# Editing a minibinder against a Ferrovibrio PAS domain-containing protein

The target is a PAS domain-containing protein from Ferrovibrio.

Target sequence, possibly a single domain: MPDRLDRLRDRADRLYRPRQGVKAGGMTDTPSRDPAPGRSTFSTASTLRRDFTAADCREPAIRHLHDYWQRQRGMHRFPARNELDPIDMKPALGGITIFEIHPKADGGFRFRYRLIGSAIVARDGFDMTGRFLDELPLLQYRALLLGRLEMLARDPAPVLVHNKQFYDERWYDYEAIWLPLASDHENADMLMACQIFARTPSSHVGLPVVGKPGI

Starting minibinder: MEKLNVEIVLAFIYKEGSNIYKQKVITVDYEADDEDEVEDFVDELIEDLEEKYDIEYISVVVEE

Predicted structure:
């Protein structure tokens, strides 16, 4: 019997790009509903900003990392990985993740975890260091990261992320920054993120803000 | 031939202004006769999203 799941995975782990000329965007509707029924639809509205300053960064560790990254790149488009010293990133270290960008022959990308901070490992309950994103067992998080990393690999730039999410009867805020790295200072070959999680005033570090972890 | 029961996750990024994007994640459970029906349903979901939003990227993960 052929393995039908393997065939679906070959197709399903794909990024779809918008089709030109299908329909004008900006319809006058409120979204009528989520897709077909079944499992609860998880919805989170992350805001991703490309044009931001240090003043837009809420978390001191993220502001520090942003300013450090700007200093290290100087006049270059992006700094190299080896120009970033962990000692100088210390306030952010626990929340850092670094991905390698691996171009594929078909024009797509694969992403490999190069480094994961201890707070991220504690949040996920799993250490992905050295493994590809394709192997991430958290379905919703894998899908989210695939789209975000693809966007950043195709059009590399600093991105500031803010999210407010409802989980387990509580609201969670989080802030993340995404910062390209390039060994040649021009063509991004890695993506560095720092993620800080907070609840409204009594928030705890490491709580998930994107769906429930898959086991 | 048994039915396929799949979890379909769509994470999409859409433009909402100059240099401002939003990202959402949708999870749908679907029962299908075969892989082709799953693929057709995913295509319908993508078309629906492209009608509602100024889509920049959609990523799709399907697991049984």
């Amino acid at each position: 019997m052929p393995d039908r799941l393997d065939r679906l995975r070959d197709r399903a782990d794909r990024l779809y790009r918008p089709r030109q000329g299908v329909k004008a965007g900006g319809m006058t509707d409120t979204p009528s509903r989520d897709p077909a029924p079944g499992r609860s639809t998880f919805s989170t509205a992350s805001t991703l900003r490309r044009d931001f300053t240090a003043a837009d960064c809420r978390e001191p560790a993220i502001r520090h990392l942003h300013d450090y990254w700007q200093r290290q790149r100087g006049m270059h488009r992006f700094p190299a990985r080896n120009e970033l010293d962990p000692i100088d990133m210390k306030p952010a270290l626990g929340g850092i993740t670094i991905f390698e960008i691996h171009p594929k022959a078909d024009g797509g990308f694969r992403f490999r975890y190069r480094l994961i901070g201890s707070a991220i490992v504690a949040r996920d309950g799993f250490d992905m260091t050295g493994r590809f994103l394709d192997e991430l067992p958290l379905l919703q998080y894998r899908a989210l990261l695939l789209g975000r990393l693809e966007m950043l690999a195709r059009d590399p730039a600093p991105v500031l992320v803010h999210n407010k999410q409802f989980y387990d009867e509580r609201w969670y805020d989080y802030e993340a920054i995404w910062l390209p790295l390039a060994s040649d200072h021009e063509n991004a070959d890695m993506l560095m993120a720092c993620q800080i999680f907070a609840r409204t005033p009594s928030s705890h570090v490491g709580l998930p803000v994107v769906g429930k972890p898959g086991i | 031939m048994e039915k396929l029961n799949v979890e379909i996750v769509l994470a999409f990024i859409y433009k909402e202004g100059s240099n401002i994007y939003k990202q959402k994640v949708i999870t749908v459970d679907y029962e299908a006769d075969d892989e082709d029906e799953v693929e057709d349903f995913v295509d319908e979901l993508i078309e629906d999203l492209e009608e509602k939003y100024d889509i920049e990227y959609i990523s799709v993960v399907v697991e049984e």

Nothing here has been measured: all structures and effects on binding are computational predictions.

## Round 1: Val25Gly

As for Val25Gly, predicted binding is essentially unaffected. On the binder's second strand, valine rests against target Phe42, Gln140 and Leu144. Glycine gives up that packing but forms a backbone hydrogen bond with Phe42, which may compensate. The starting sequence remains the working design.

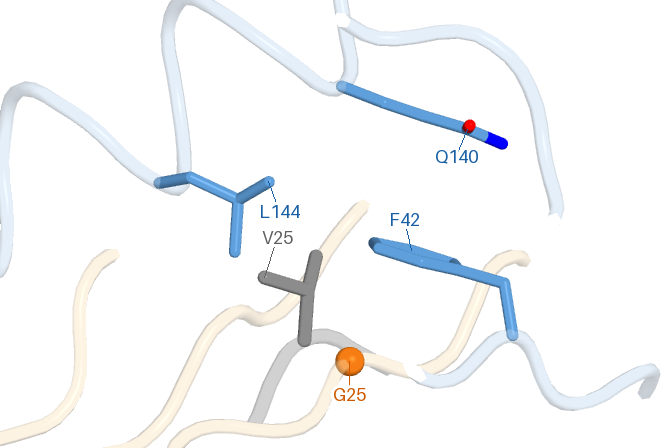
Val25Gly beside target Phe42, Gln140 and Leu144, with the old side chain gray, the new residue orange and the target's residues blue. Only one of the repeated predictions is pictured each time, with dashes for its possible hydrogen bonds; the text goes by what most predictions agree on, which may be fewer bonds.

## Round 2: Lys24His/Val25Gln/Glu64Phe

Introduced into this binder, Lys24His/Val25Gln/Glu64Phe greatly impairs predicted binding. His24 gains packing against target Ala45, but Gln25 keeps only Gln140 of valine's partners, and the terminal Phe64 leaves target Leu5. The binder shifts, losing further nonpolar contacts. No single edit can be blamed, and none is kept.

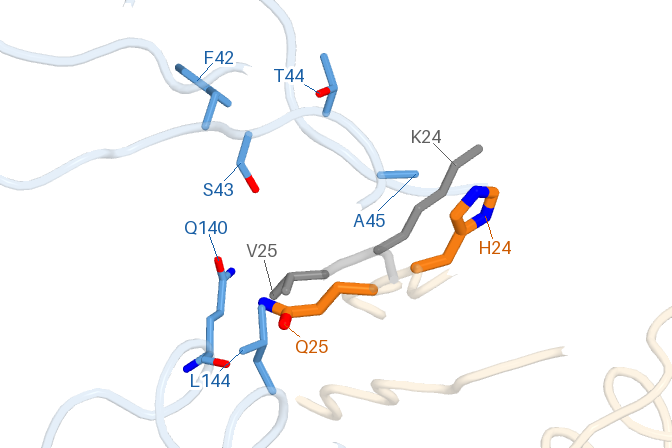
Val25Gln and Lys24His near target Phe42, Thr44, Ala45, Gln140 and Leu144.

## Round 3: Ala11Gly

The computed change in binding for Ala11Gly is an increase. On the first strand, alanine sits against target Ala143 and Leu144, whereas glycine only grazes Ala143. Binder Ile13 now reaches target Gly147, so removing the methyl group may let the strand settle better against this helix. Gly11 enters the working design.

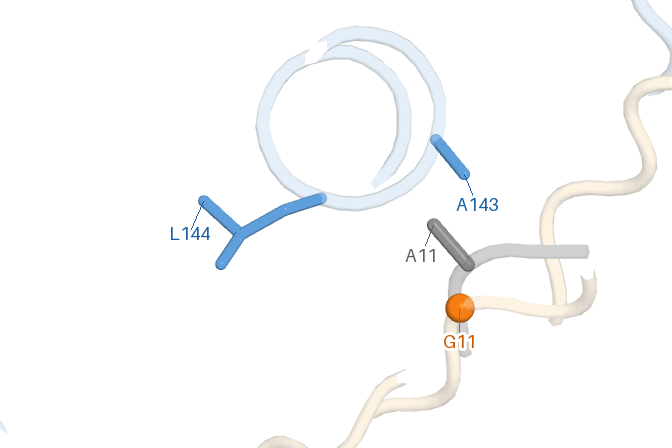
Ala11Gly opposite target Ala143 and Leu144.

## Round 4: Glu16Val/Ile20Glu/Ile58Val

Against this target, Glu16Val/Ile20Glu/Ile58Val is a predicted improvement. On the second strand, Ile20 hardly meets the target, while Glu20 lies against its Thr47 and Arg49. An acid plausibly suits that arginine, although no salt bridge appears.

On the third strand, Val58 keeps the backbone hydrogen bond to target Tyr16 but loses the packing against it. Binder position 16 makes no lasting contact before or after. The credit belongs to the group, and all three edits are carried forward.

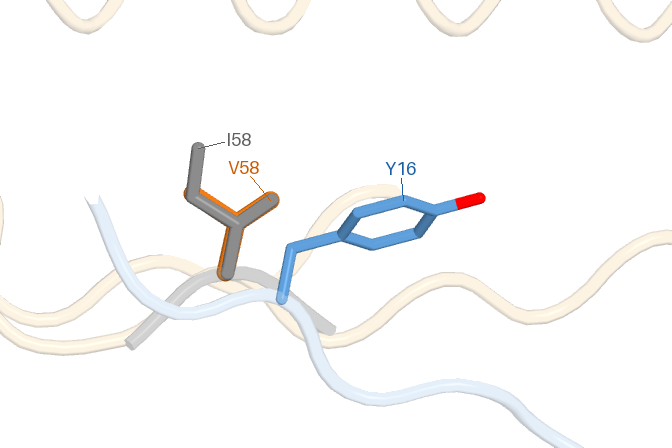
Ile58Val beside target Tyr16.

## Round 5: Glu64Gln

With Glu64Gln, modelled binding stays about the same. The binder's last residue only brushes target Arg9, and its neutral replacement has no stable partner, suggesting that this charge contributes little. Glu64 stays.

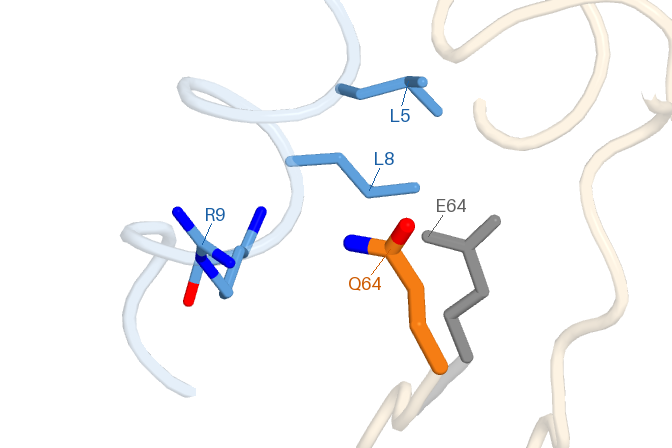
Glu64Gln with target Leu5, Leu8 and Arg9.

## Round 6: Glu56Gln/Ser59Ala/Val61Ala

In the working design, Glu56Gln/Ser59Ala/Val61Ala is predicted to weaken binding. All three lie on the third strand. Without a hydroxyl, Ala59 trades a hydrogen bond to the backbone of target Ala143 for packing. The shorter Ala61 still reaches target Leu139 but not Arg142 or Ala143, and Gln56 loses faint contacts with target Tyr16 and Pro18. Any of these losses could contribute, and the set is dropped.

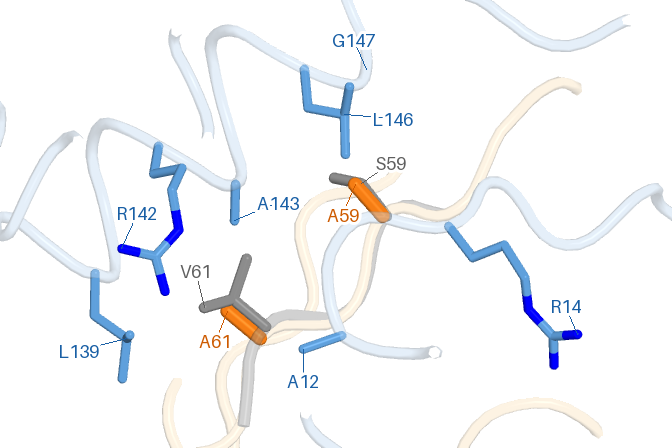
Ser59Ala and Val61Ala facing target Leu139, Arg142, Ala143 and Leu146.

## Round 7: Val60Met

For Val60Met, the computed change in binding is negligible. Valine on the third strand touches target Tyr16; the longer, flexible methionine instead meets target Leu8, Ala12 and Leu15 as the binder shifts. One nonpolar patch seems to substitute for another. Val60 is retained.

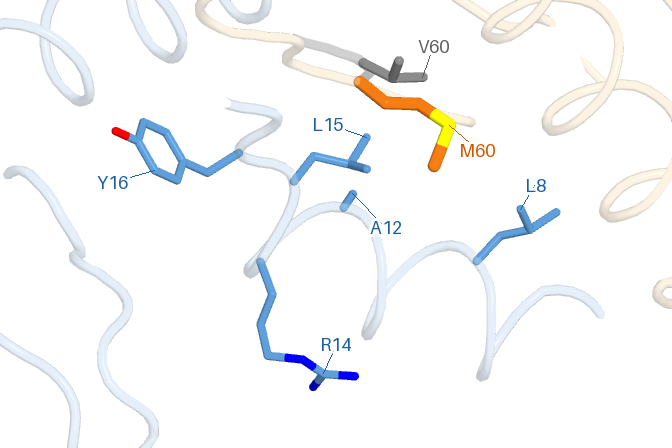
Val60Met among target Leu8, Ala12, Leu15 and Tyr16.

## Round 8: Gln23Leu

On this target, Gln23Leu is expected to be a large impairment. Leucine preserves the second strand's backbone pairing with target Ser46 and the packing against Leu144. Lacking an amide, however, it loses glutamine's hydrogen bonds to target Arg148 and the Leu144 backbone. The binder moves, and its Glu35 leaves target Arg7 and Leu8. Glutamine's polar links probably help hold it in place, and Gln23 stays.

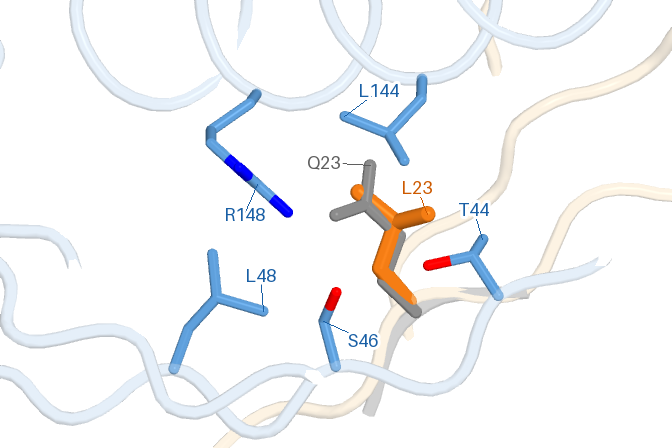
Gln23Leu near target Ser46, Leu144 and Arg148, with the old binder superimposed on the new pose.

## Round 9: Val9Ala/Ser59Ala/Val61Ala

In the case of Val9Ala/Ser59Ala/Val61Ala, predicted binding is little changed. On the first strand, Ala9 keeps target Leu139 but loses Gln140 and Ala143. Ala59 again lacks serine's hydrogen bond, while Ala61, in a shifted pose, touches target Leu139 and Ala143.

The same edits at 59 and 61 appear in round 6, so their effect may depend on context, or Glu56Gln may have mattered there. The contacts do not settle this. The working design is unchanged.

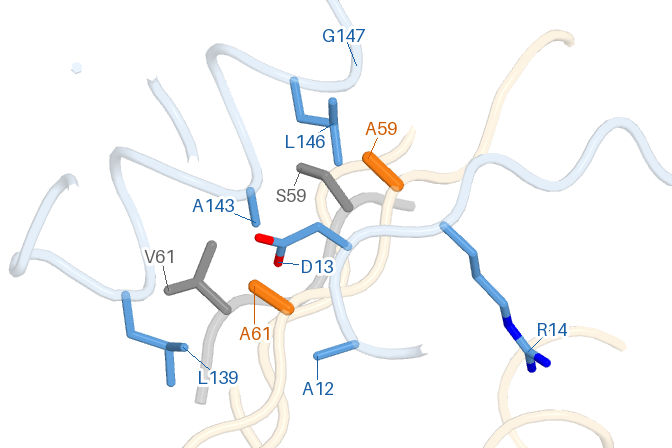
Val61Ala and Ser59Ala beside target Leu139, Ala143, Leu146 and Gly147.

## Round 10: Gln23Tyr

Placed in this binder, Gln23Tyr sharply reduces predicted binding. Tyrosine keeps the contacts with target Ser46 and Leu144 and adds a hydrogen bond to the Ala143 backbone, but loses the one to Arg148. Leucine loses it too, which suggests that glutamine's link to this arginine is especially valuable. The edit is discarded.

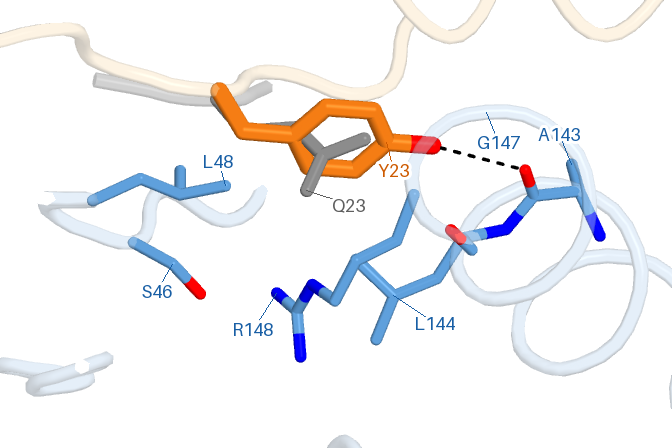
Gln23Tyr with target Ser46, Ala143, Leu144 and Arg148.

## Round 11: Glu35Tyr

The modelled effect of Glu35Tyr on binding is close to none. On the binder's helix, glutamate lies against target Arg7 and Leu8 and hydrogen-bonds to the Leu8 backbone. Tyrosine instead packs against target Leu5 and Leu8, apparently an even exchange of polar for nonpolar contact. Glu35 remains.

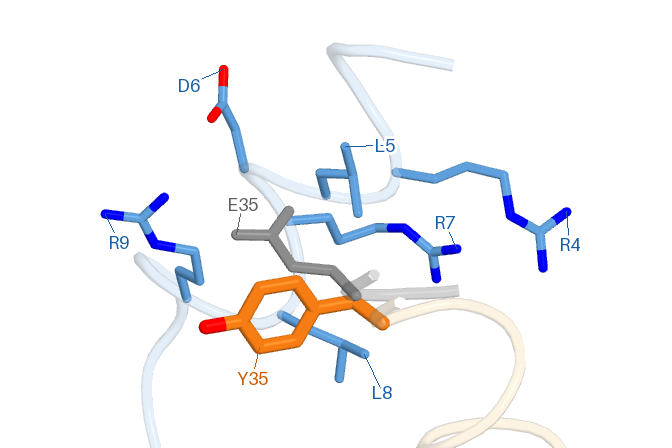
Glu35Tyr near target Leu5, Arg7 and Leu8.

## Round 12: Ile26Ser/Tyr53Asp/Asp54Ile

The prediction for Ile26Ser/Tyr53Asp/Asp54Ile is a large loss of binding. None of the original residues holds a steady contact with the target. In the loop after the binder's helix, Asp53 now meets target Gln20 and Lys23, and Ile54 skims Lys23; Ser26 on the second strand has no partner. The pose changes, but these contacts do not explain so large a loss. The edits are dropped.

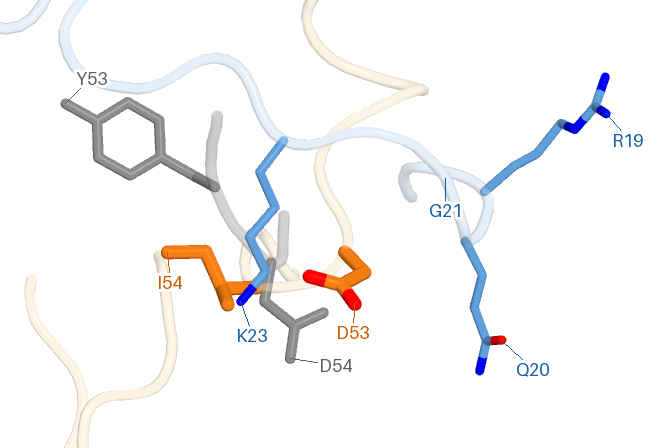
Tyr53Asp and Asp54Ile near target Gln20 and Lys23, with the old binder superimposed on the new pose.

## Round 13: Lys22Ala/Glu35Arg/Lys52Arg

With Lys22Ala/Glu35Arg/Lys52Arg, predicted binding suffers badly. The binder shifts, and its Arg35 loses glutamate's hold on target Arg7 and Leu8, perhaps repelled by this arginine-rich stretch. At the helix's other end, Arg52 swaps target Asp29 for Arg33, while binder position 22 stays marginal. The charge reversal is a plausible cause but is not tested alone. None of the edits is kept.

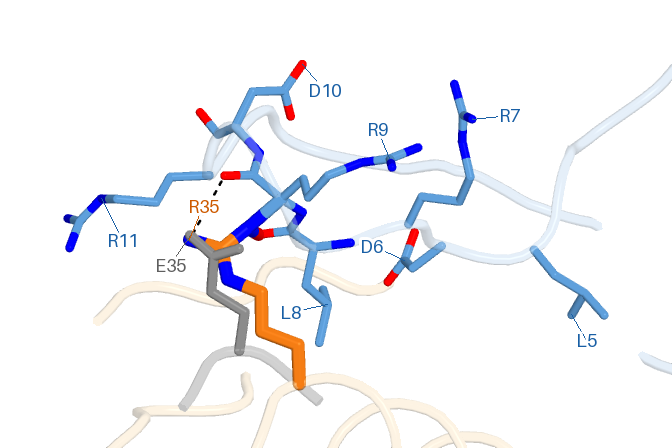
Glu35Arg beside target Arg7, Leu8, Arg9 and Asp10.

## Round 14: Glu44Gln/Tyr53Asn/Val61Ile

Added to the working design, Glu44Gln/Tyr53Asn/Val61Ile impairs modelled binding. Binder positions 44 and 53 have no lasting target partners either way. Ile61 retains target Arg142 and Ala143 but loses Leu139 as the binder moves. Its extra bulk may fit poorly, or the other edits may act through the binder's own fold. The set is not adopted.

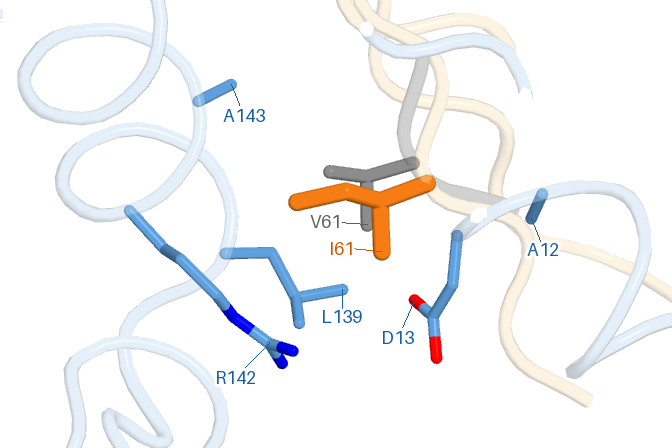
Val61Ile facing target Leu139, Arg142 and Ala143.

## Round 15: Tyr30Asp

For Tyr30Asp, no clear change in binding is predicted. Neither residue at this second-strand position engages the target steadily. The binder shifts and its Val38 leaves target Leu8, at no evident cost. Tyr30 stays.

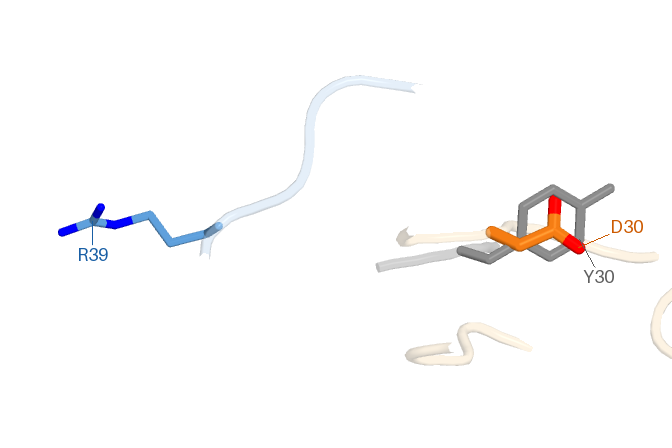
Tyr30Asp with target Arg39.

## The final design

The best design carries Ala11Gly from round 3 and Glu16Val/Ile20Glu/Ile58Val from round 4, and is predicted to bind far better than the start.

Final sequence: MEKLNVEIVLGFIYKVGSNEYKQKVITVDYEADDEDEVEDFVDELIEDLEEKYDIEYVSVVVEE

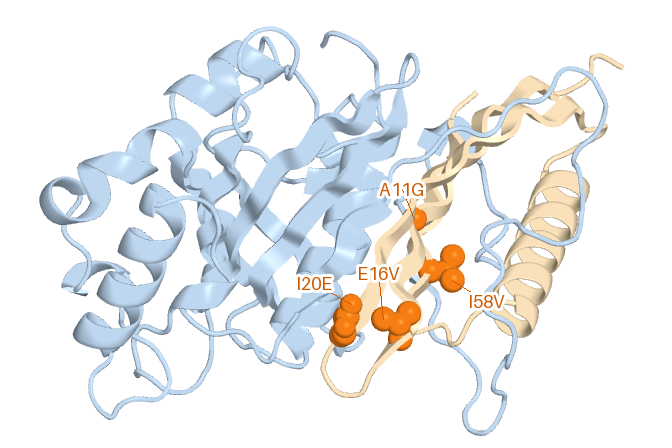
The final complex, with the target pale blue, the binder pale orange and side chains that differ from the start as orange spheres.

## What this target wants

The predictions favor a binder that pairs its backbone with the target along two edges: binder Asn19, Tyr21 and Gln23 with target Arg50, Leu48 and Ser46, and binder Val58 with target Tyr16. The clearest side-chain preference is glutamine at 23, whose amide reaches target Arg148.

Facing the target helix from Leu139 to Arg154, the predictions prefer glycine to alanine at binder position 11. The surrounding packing comes from binder Val9, Ile13, Val25, Tyr57 and Val61, although the valines can shrink in some contexts, and Ile13 and Tyr57 are untested. Glutamate at binder position 20, beside target Arg49, is favored in company with Val16 and Val58.

The predictions argue against leucine or tyrosine at binder position 23. Combined edits suggest, less firmly, avoiding arginine at 35, isoleucine at 61, replacement of Tyr53, and histidine at 24 together with glutamine at 25 and phenylalanine at 64.